The binder covered a broad surface of a 5'-nucleotidase C-terminal domain-containing protein from Actinomycetes, where exposed backbone ran between hydrophobic patches and loops rich in aromatic residues.

Target sequence: VFPAGDVKIRDVAGLYVFDNTLEAVVLSGAEVRAYLEYSAKYFRTLAPGAPVDPEQISDPAVPDYNYDVISGLDYDIDISKPIGQRIARLVLAGTDTPVADNAQFVMAVNNYRRSGGGNFPGIVKTQVYNAQQEIRQLLIDWAQAKGTIDPADFFQQNWRLVREGVPVF

Starting minibinder, 66 residues: RQLELERAMWSIQPADPADPDSVQLVLNVEFDDPLPPLELWSRDEFVARPGDPRYRLFWDRGTVVD

The two are predicted to dock like this:
Amino acid sequence: VFPAGDVKIRDVAGLYVFDNTLEAVVLSGAEVRAYLEYSAKYFRTLAPGAPVDPEQISDPAVPDYNYDVISGLDYDIDISKPIGQRIARLVLAGTDTPVADNAQFVMAVNNYRRSGGGNFPGIVKTQVYNAQQEIRQLLIDWAQAKGTIDPADFFQQNWRLVREGVPVF
Amino acid sequence: RQLELERAMWSIQPADPADPDSVQLVLNVEFDDPLPPLELWSRDEFVARPGDPRYRLFWDRGTVVD
Repeated sequence: VFPAGDVKIRDVAGLYVFDNTLEAVVLSGAEVRAYLEYSAKYFRTLAPGAPVDPEQISDPAVPDYNYDVISGLDYDIDISKPIGQRIARLVLAGTDTPVADNAQFVMAVNNYRRSGGGNFPGIVKTQVYNAQQEIRQLLIDWAQAKGTIDPADFFQQNWRLVREGVPVF
Repeated sequence: RQLELERAMWSIQPADPADPDSVQLVLNVEFDDPLPPLELWSRDEFVARPGDPRYRLFWDRGTVVD
């Protein structure tokens, strides 16, 4: 446990090392599910009863930067299932309300993904937001406005890696 | 018409499921639109590990100073 202390704004700026900008697009619930299924390709299939090896959980052919998560929803990634069938219990965050295929969302996304980086499905479409806003500046502005930041106040967990509904780790 | 960004906030969440101590930084947004917002983040956009002094803000309470 480290004591409370000072954090300089330039250290906050160093938390986000990319020059990415913020964009947004509209996705349907079906497009969101397809996106998450594509992201779930990152994991090897883990058969029921197979030993769990943390060093072998991901497919080395898929780079780490092609594993994406979405906040605002709660979902399980069931890696006992074949690729394309892994997203279970996809609900609005903090509810039991299933995401309907025809539901619509405004998806905040970086410019690399929106422009086609990683070949994720459904994301390359006309933005509904693009002010060329640097994501790093959003972090700096938020930190300055908060003044005092306590990690306990902003931790979320909205997805789980499971095998047959049971957390793998 | 283009939306306007009304608020941006940050949170942390688990990053590497094989490393329970790993976290990633996630931007949460609100636009001037009635549709619910979602936020997408790739794993490598930010991953922090406990004990890295650059990332102390995300393990320990801190005061942001100039």

All structures and binding outcomes were computed, and none was measured. Each candidate was made from the parent sequence, the best design so far, and compared with it.

The first candidate, L38W, replaced a binder leucine lodged among target V32, I70, L73, F105 and M107. The result was predicted to bind about as tightly as the parent sequence, which was retained. Tryptophan touched only target F105, and the contacts did not explain why so much loss was tolerated.

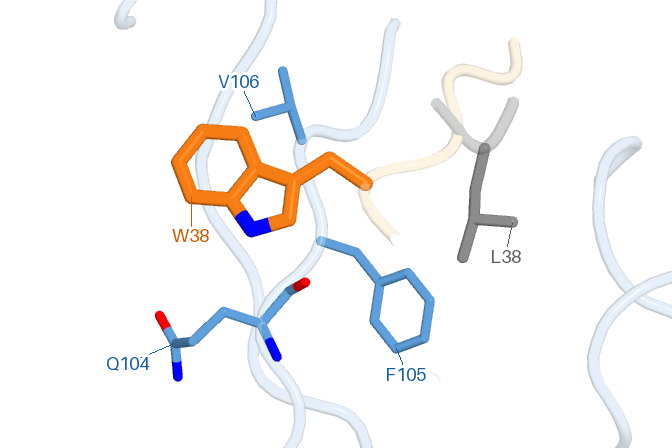
L38W is shown by target Q104, F105 and V106, with the old binder laid onto the new pose, the old side chain gray, the new orange and target residues blue. Dashes in these pictures mark polar contacts in a single prediction; the text counts only contacts that most of the models share.

In W10F+W41T, binder W10 had lain against target I135, L138, L139 and W142, and W41 against I135. The pair strengthened predicted binding and was carried forward. Both positions left I135, but F10 kept the other helix contacts and T41 its backbone bond to target V69. Tryptophan's bulk was apparently unnecessary.

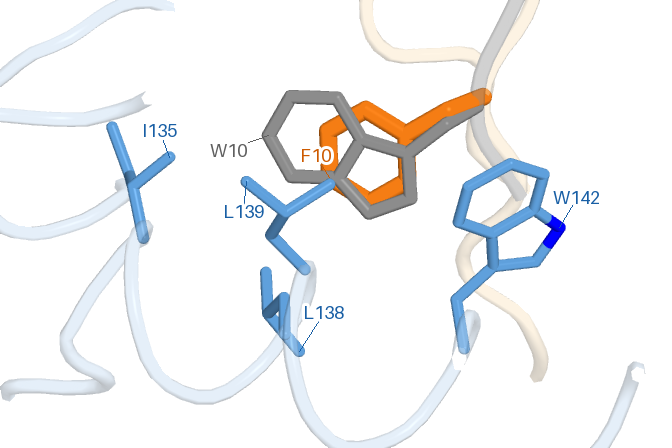
W10F is shown with target I135, L138, L139 and W142.

E39V+G62V changed a glutamate hydrogen-bonded to target S71 and a glycine paired with the backbone of target I149. Put simply, the binder was expected to stick more tightly, and both substitutions were kept. The valines preserved backbone pairing and met target A108 and V7, respectively. Valine's preference for strands may have helped at either site.

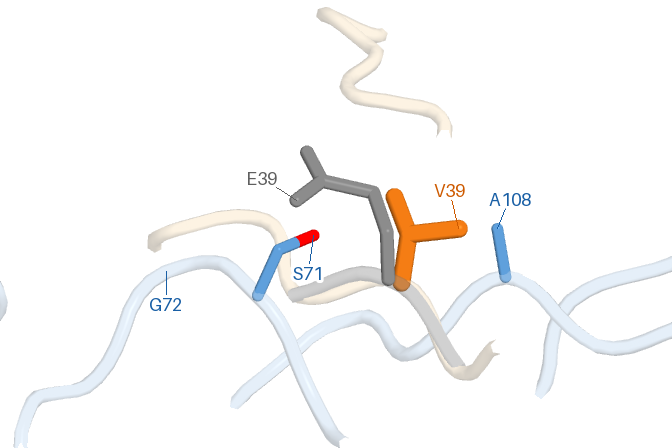
E39V is shown with target S71, G72 and A108.

L40A+W59R altered a leucine touching target Y35, V109 and R113 and a tryptophan grazing target P151. The computed effect on binding was favorable, and this became the parent sequence. A40 retained Y35 and its backbone bond to target A108, while R59 reached target F2. Either reduced crowding or the new contact might have been responsible.

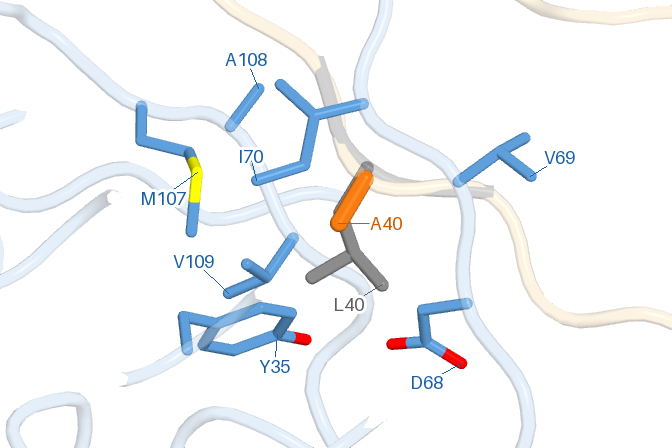
L40A is shown with target Y35, A108 and V109.

L25K+V39A replaced a leucine lying loosely near target L15, L139 and F154, and the valine on target A108. Predicted affinity was far lower than for the parent sequence. No reliable bound arrangement emerged, so a penalty for placing charge among hydrophobic residues remained conjecture.

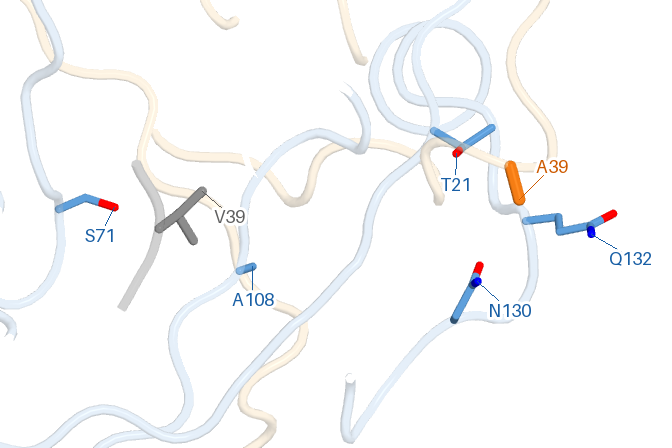
V39A is laid onto the earlier design's pose near target S71 and A108.

The next candidate was N28T+R43H, where N28 had hydrogen-bonded to target S71 and R43 had touched target Y42, D64 and Y67. It was modelled as an about equally tight binder and was not adopted. The side-chain bonds to S71 and Y42 disappeared, suggesting that neither was essential.

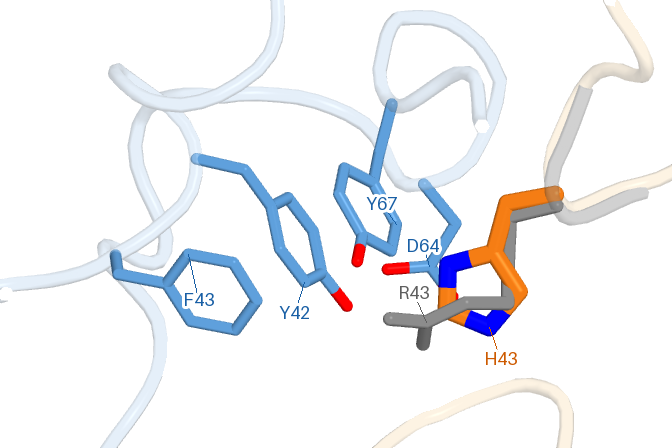
R43H is shown with target Y42, D64 and Y67.

I12F+V39W enlarged an isoleucine resting on target P151, F154 and F155, and the valine on target A108. The pair weakened predicted binding. F12 additionally reached target W142 and I149, and W39 reached target L22 and V109 but lost a bond to S71. The larger rings may have strained the fit.

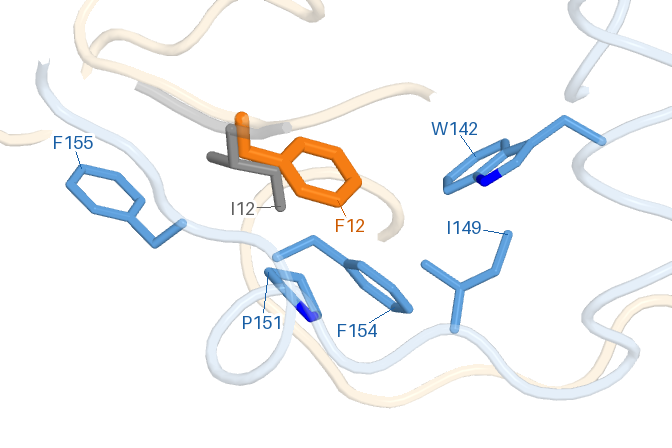
I12F is shown with target W142, I149, P151, F154 and F155.

V39L+V64D changed that same valine and another nestled among target I9, A143, G147 and I149. The binder was expected to stick far less tightly. L39 preserved its predecessor's contacts, whereas D64 kept its backbone bond but left the hydrophobic pocket for target G5. The cost of burying a carboxylate was the likelier cause, although it was not isolated.

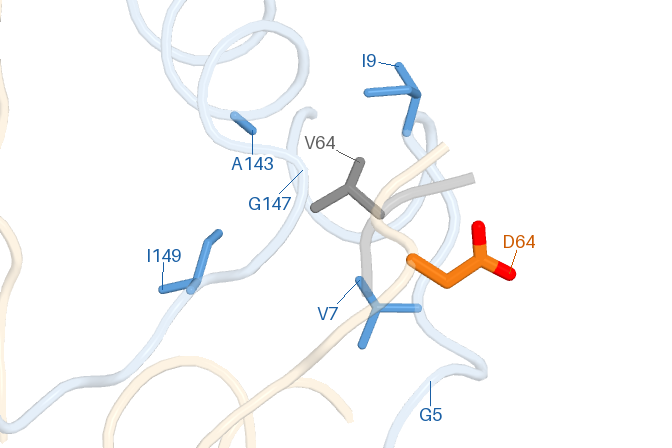
V64D is shown with target G5, I9, A143, G147 and I149.

In A40W+F46M, the alanine had touched target Y35, and the phenylalanine target Y16, I135 and L139. The computed verdict on binding was unfavorable. W40 exchanged Y35 for target V109, N110 and I135, and M46 kept only Y16. Excess bulk at one site or lost packing at the other could have accounted for it.

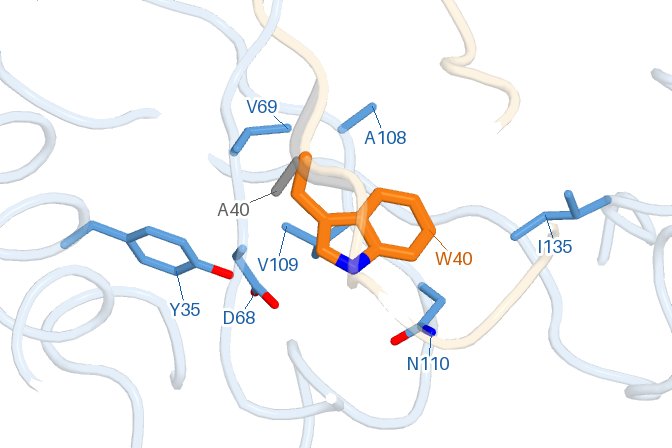
A40W is shown with target Y35, V109, N110 and I135.

I12L+P37V exchanged the isoleucine on target P151, F154 and F155 and a proline skimming target S71, G72 and V106. Predicted affinity was similar, so the parent sequence stood. Both new residues reproduced the old contacts, consistent with tolerance of modest changes in aliphatic shape.

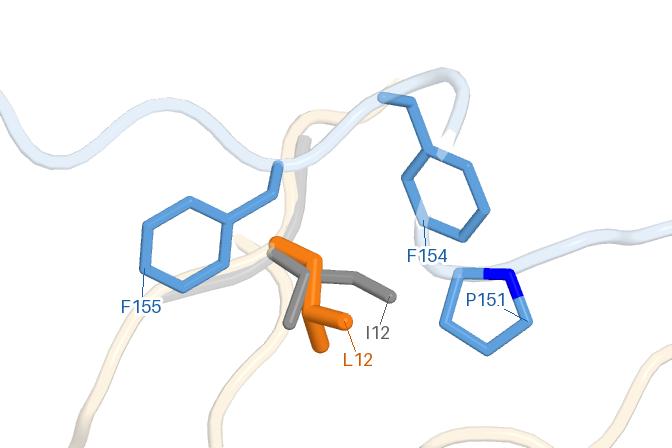
I12L is shown with target P151, F154 and F155.

V65R concerned a valine lying against target D6 and K8. The resulting binder was predicted to be about as tight as the parent sequence and was set aside. Arginine kept the backbone pairing and formed a salt bridge with D6 but lost K8, changes that may have offset each other.

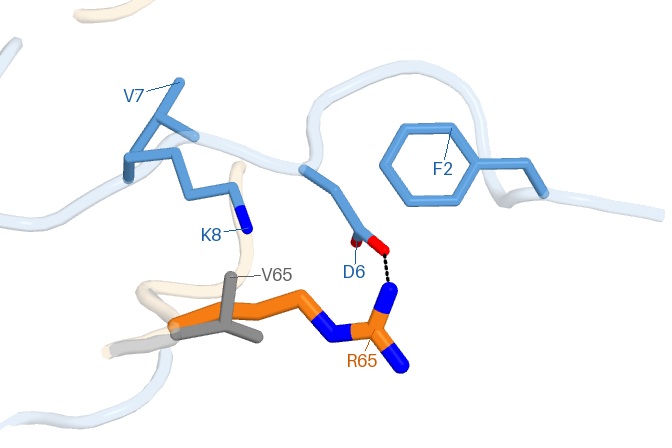
V65R is shown with target D6, V7 and K8.

I12R replaced the isoleucine against target P151, F154 and F155. It strengthened predicted binding and entered the parent sequence. Arginine retained that packing and added a hydrogen bond to the P151 backbone, while binder R43 gained a salt bridge with target D64. The aliphatic stem of R12 probably stood in for isoleucine while its tip satisfied a carbonyl.

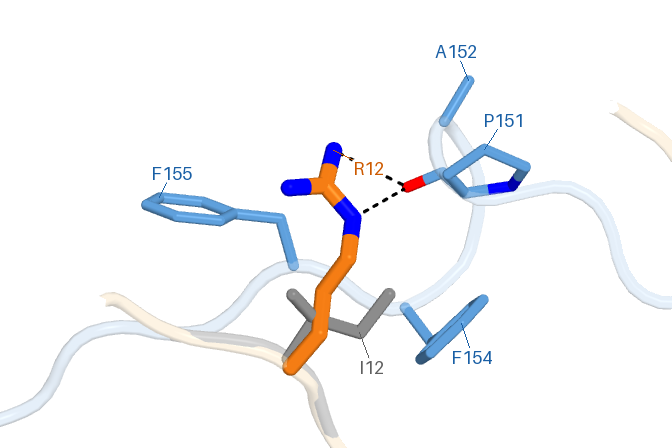
I12R is shown with target P151, A152, F154 and F155.

S11F+D60I changed a serine hydrogen-bonded to target Q156 and an aspartate at the fringe of target I149 and P151. In short, the binder was expected to hold far less tightly. F11 lay against target F154 and Q156 without the hydrogen bond, and I60 met target V7 and I149. Losing that bond or disturbing the binder's loop may have outweighed the added packing.

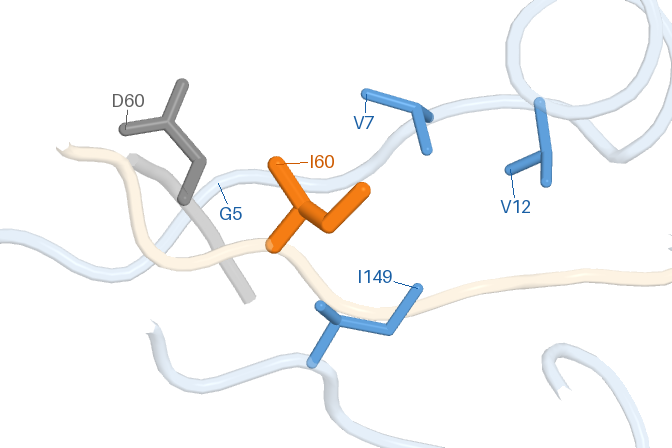
D60I is shown near target V7 and I149, with the old binder laid onto the new pose.

E45R+D60T altered the same aspartate and a glutamate hydrogen-bonded to target Y16 and N110. The predicted effect on binding was unfavorable. R45 still touched target Y16 and F18 but made neither bond, and T60 met target F2. The missing bonds offered one explanation, and removal of binder D60 another.

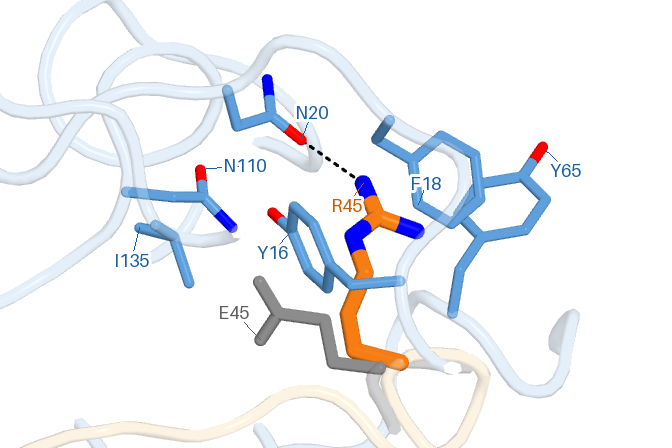
E45R is shown with target Y16, F18 and N110.

L5V+A48S replaced a leucine spanning target Y129 and L138 and an alanine brushing target L15. Modelled affinity was lower than for the parent sequence. V5 no longer reached L138, and S48 had no lasting partner, suggesting that length mattered at binder position 5.

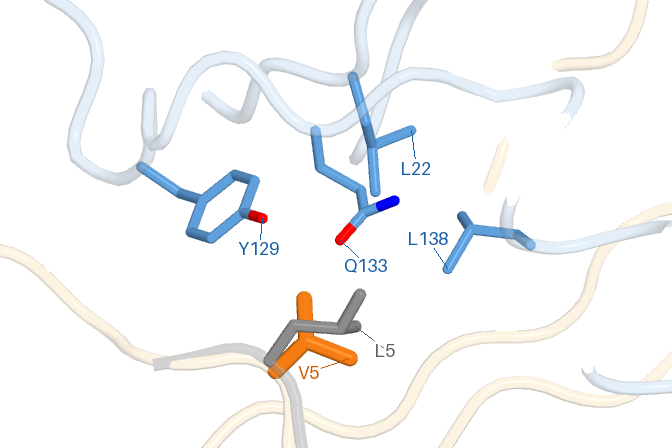
L5V is shown with target L22, Y129 and L138.

In Q13S+S42D, the glutamine had hydrogen-bonded to target Q156, N158 and W159, and the serine to target D68 and R113. This candidate was predicted to be a looser binder. S13 kept only the bond to Q156, while D42 lost the serine's bonds and brought negative charge near D68. Either change could have been costly.

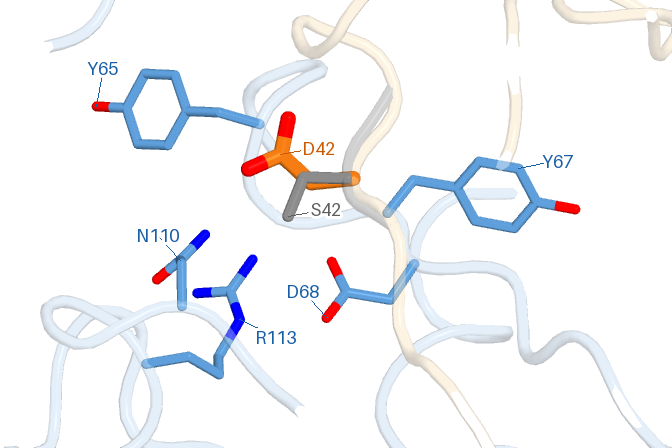
S42D is shown with target Y65, D68 and R113.

The best design combined W10F+I12R+E39V+L40A+W41T+W59R+G62V. Its interface was confidently modelled, and its predicted binding ranked far above that of the start.

Final sequence: RQLELERAMFSRQPADPADPDSVQLVLNVEFDDPLPPLVATSRDEFVARPGDPRYRLFRDRVTVVD

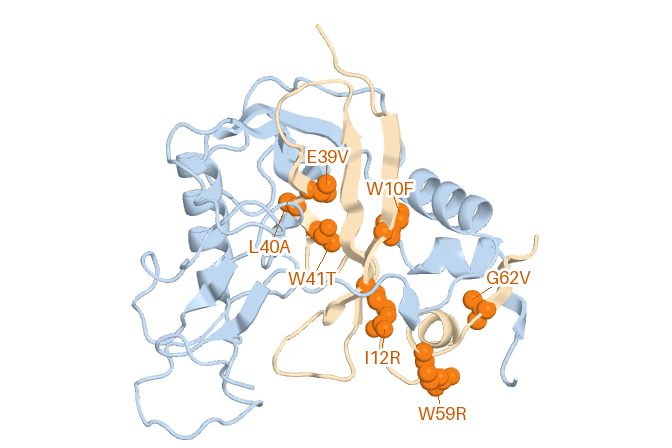
The final complex is shown with the target pale blue, the binder pale orange and side chains that differ from the start as orange spheres.

The predictions favored a binder that paired its backbone with the target around binder positions 12, 38 to 41 and 62 to 65. Hydrophobic packing came from L5, F10, V39, F46, V62 and V64, with small residues preferred at 40 and 41. Binder S11, Q13, S42 and E45 supplied hydrogen bonds, and R12, the only gain isolated by a single substitution, both packed and bonded. Positions 28, 37, 38, 43 and 65 tolerated the replacements tried. On the less certain evidence of paired substitutions, the predictions disfavored charge at 25 or 64, tryptophan at 39 or 40, a shorter residue at 5, replacement of D60, and loss of the polar bonds at 11, 13, 42 or 45.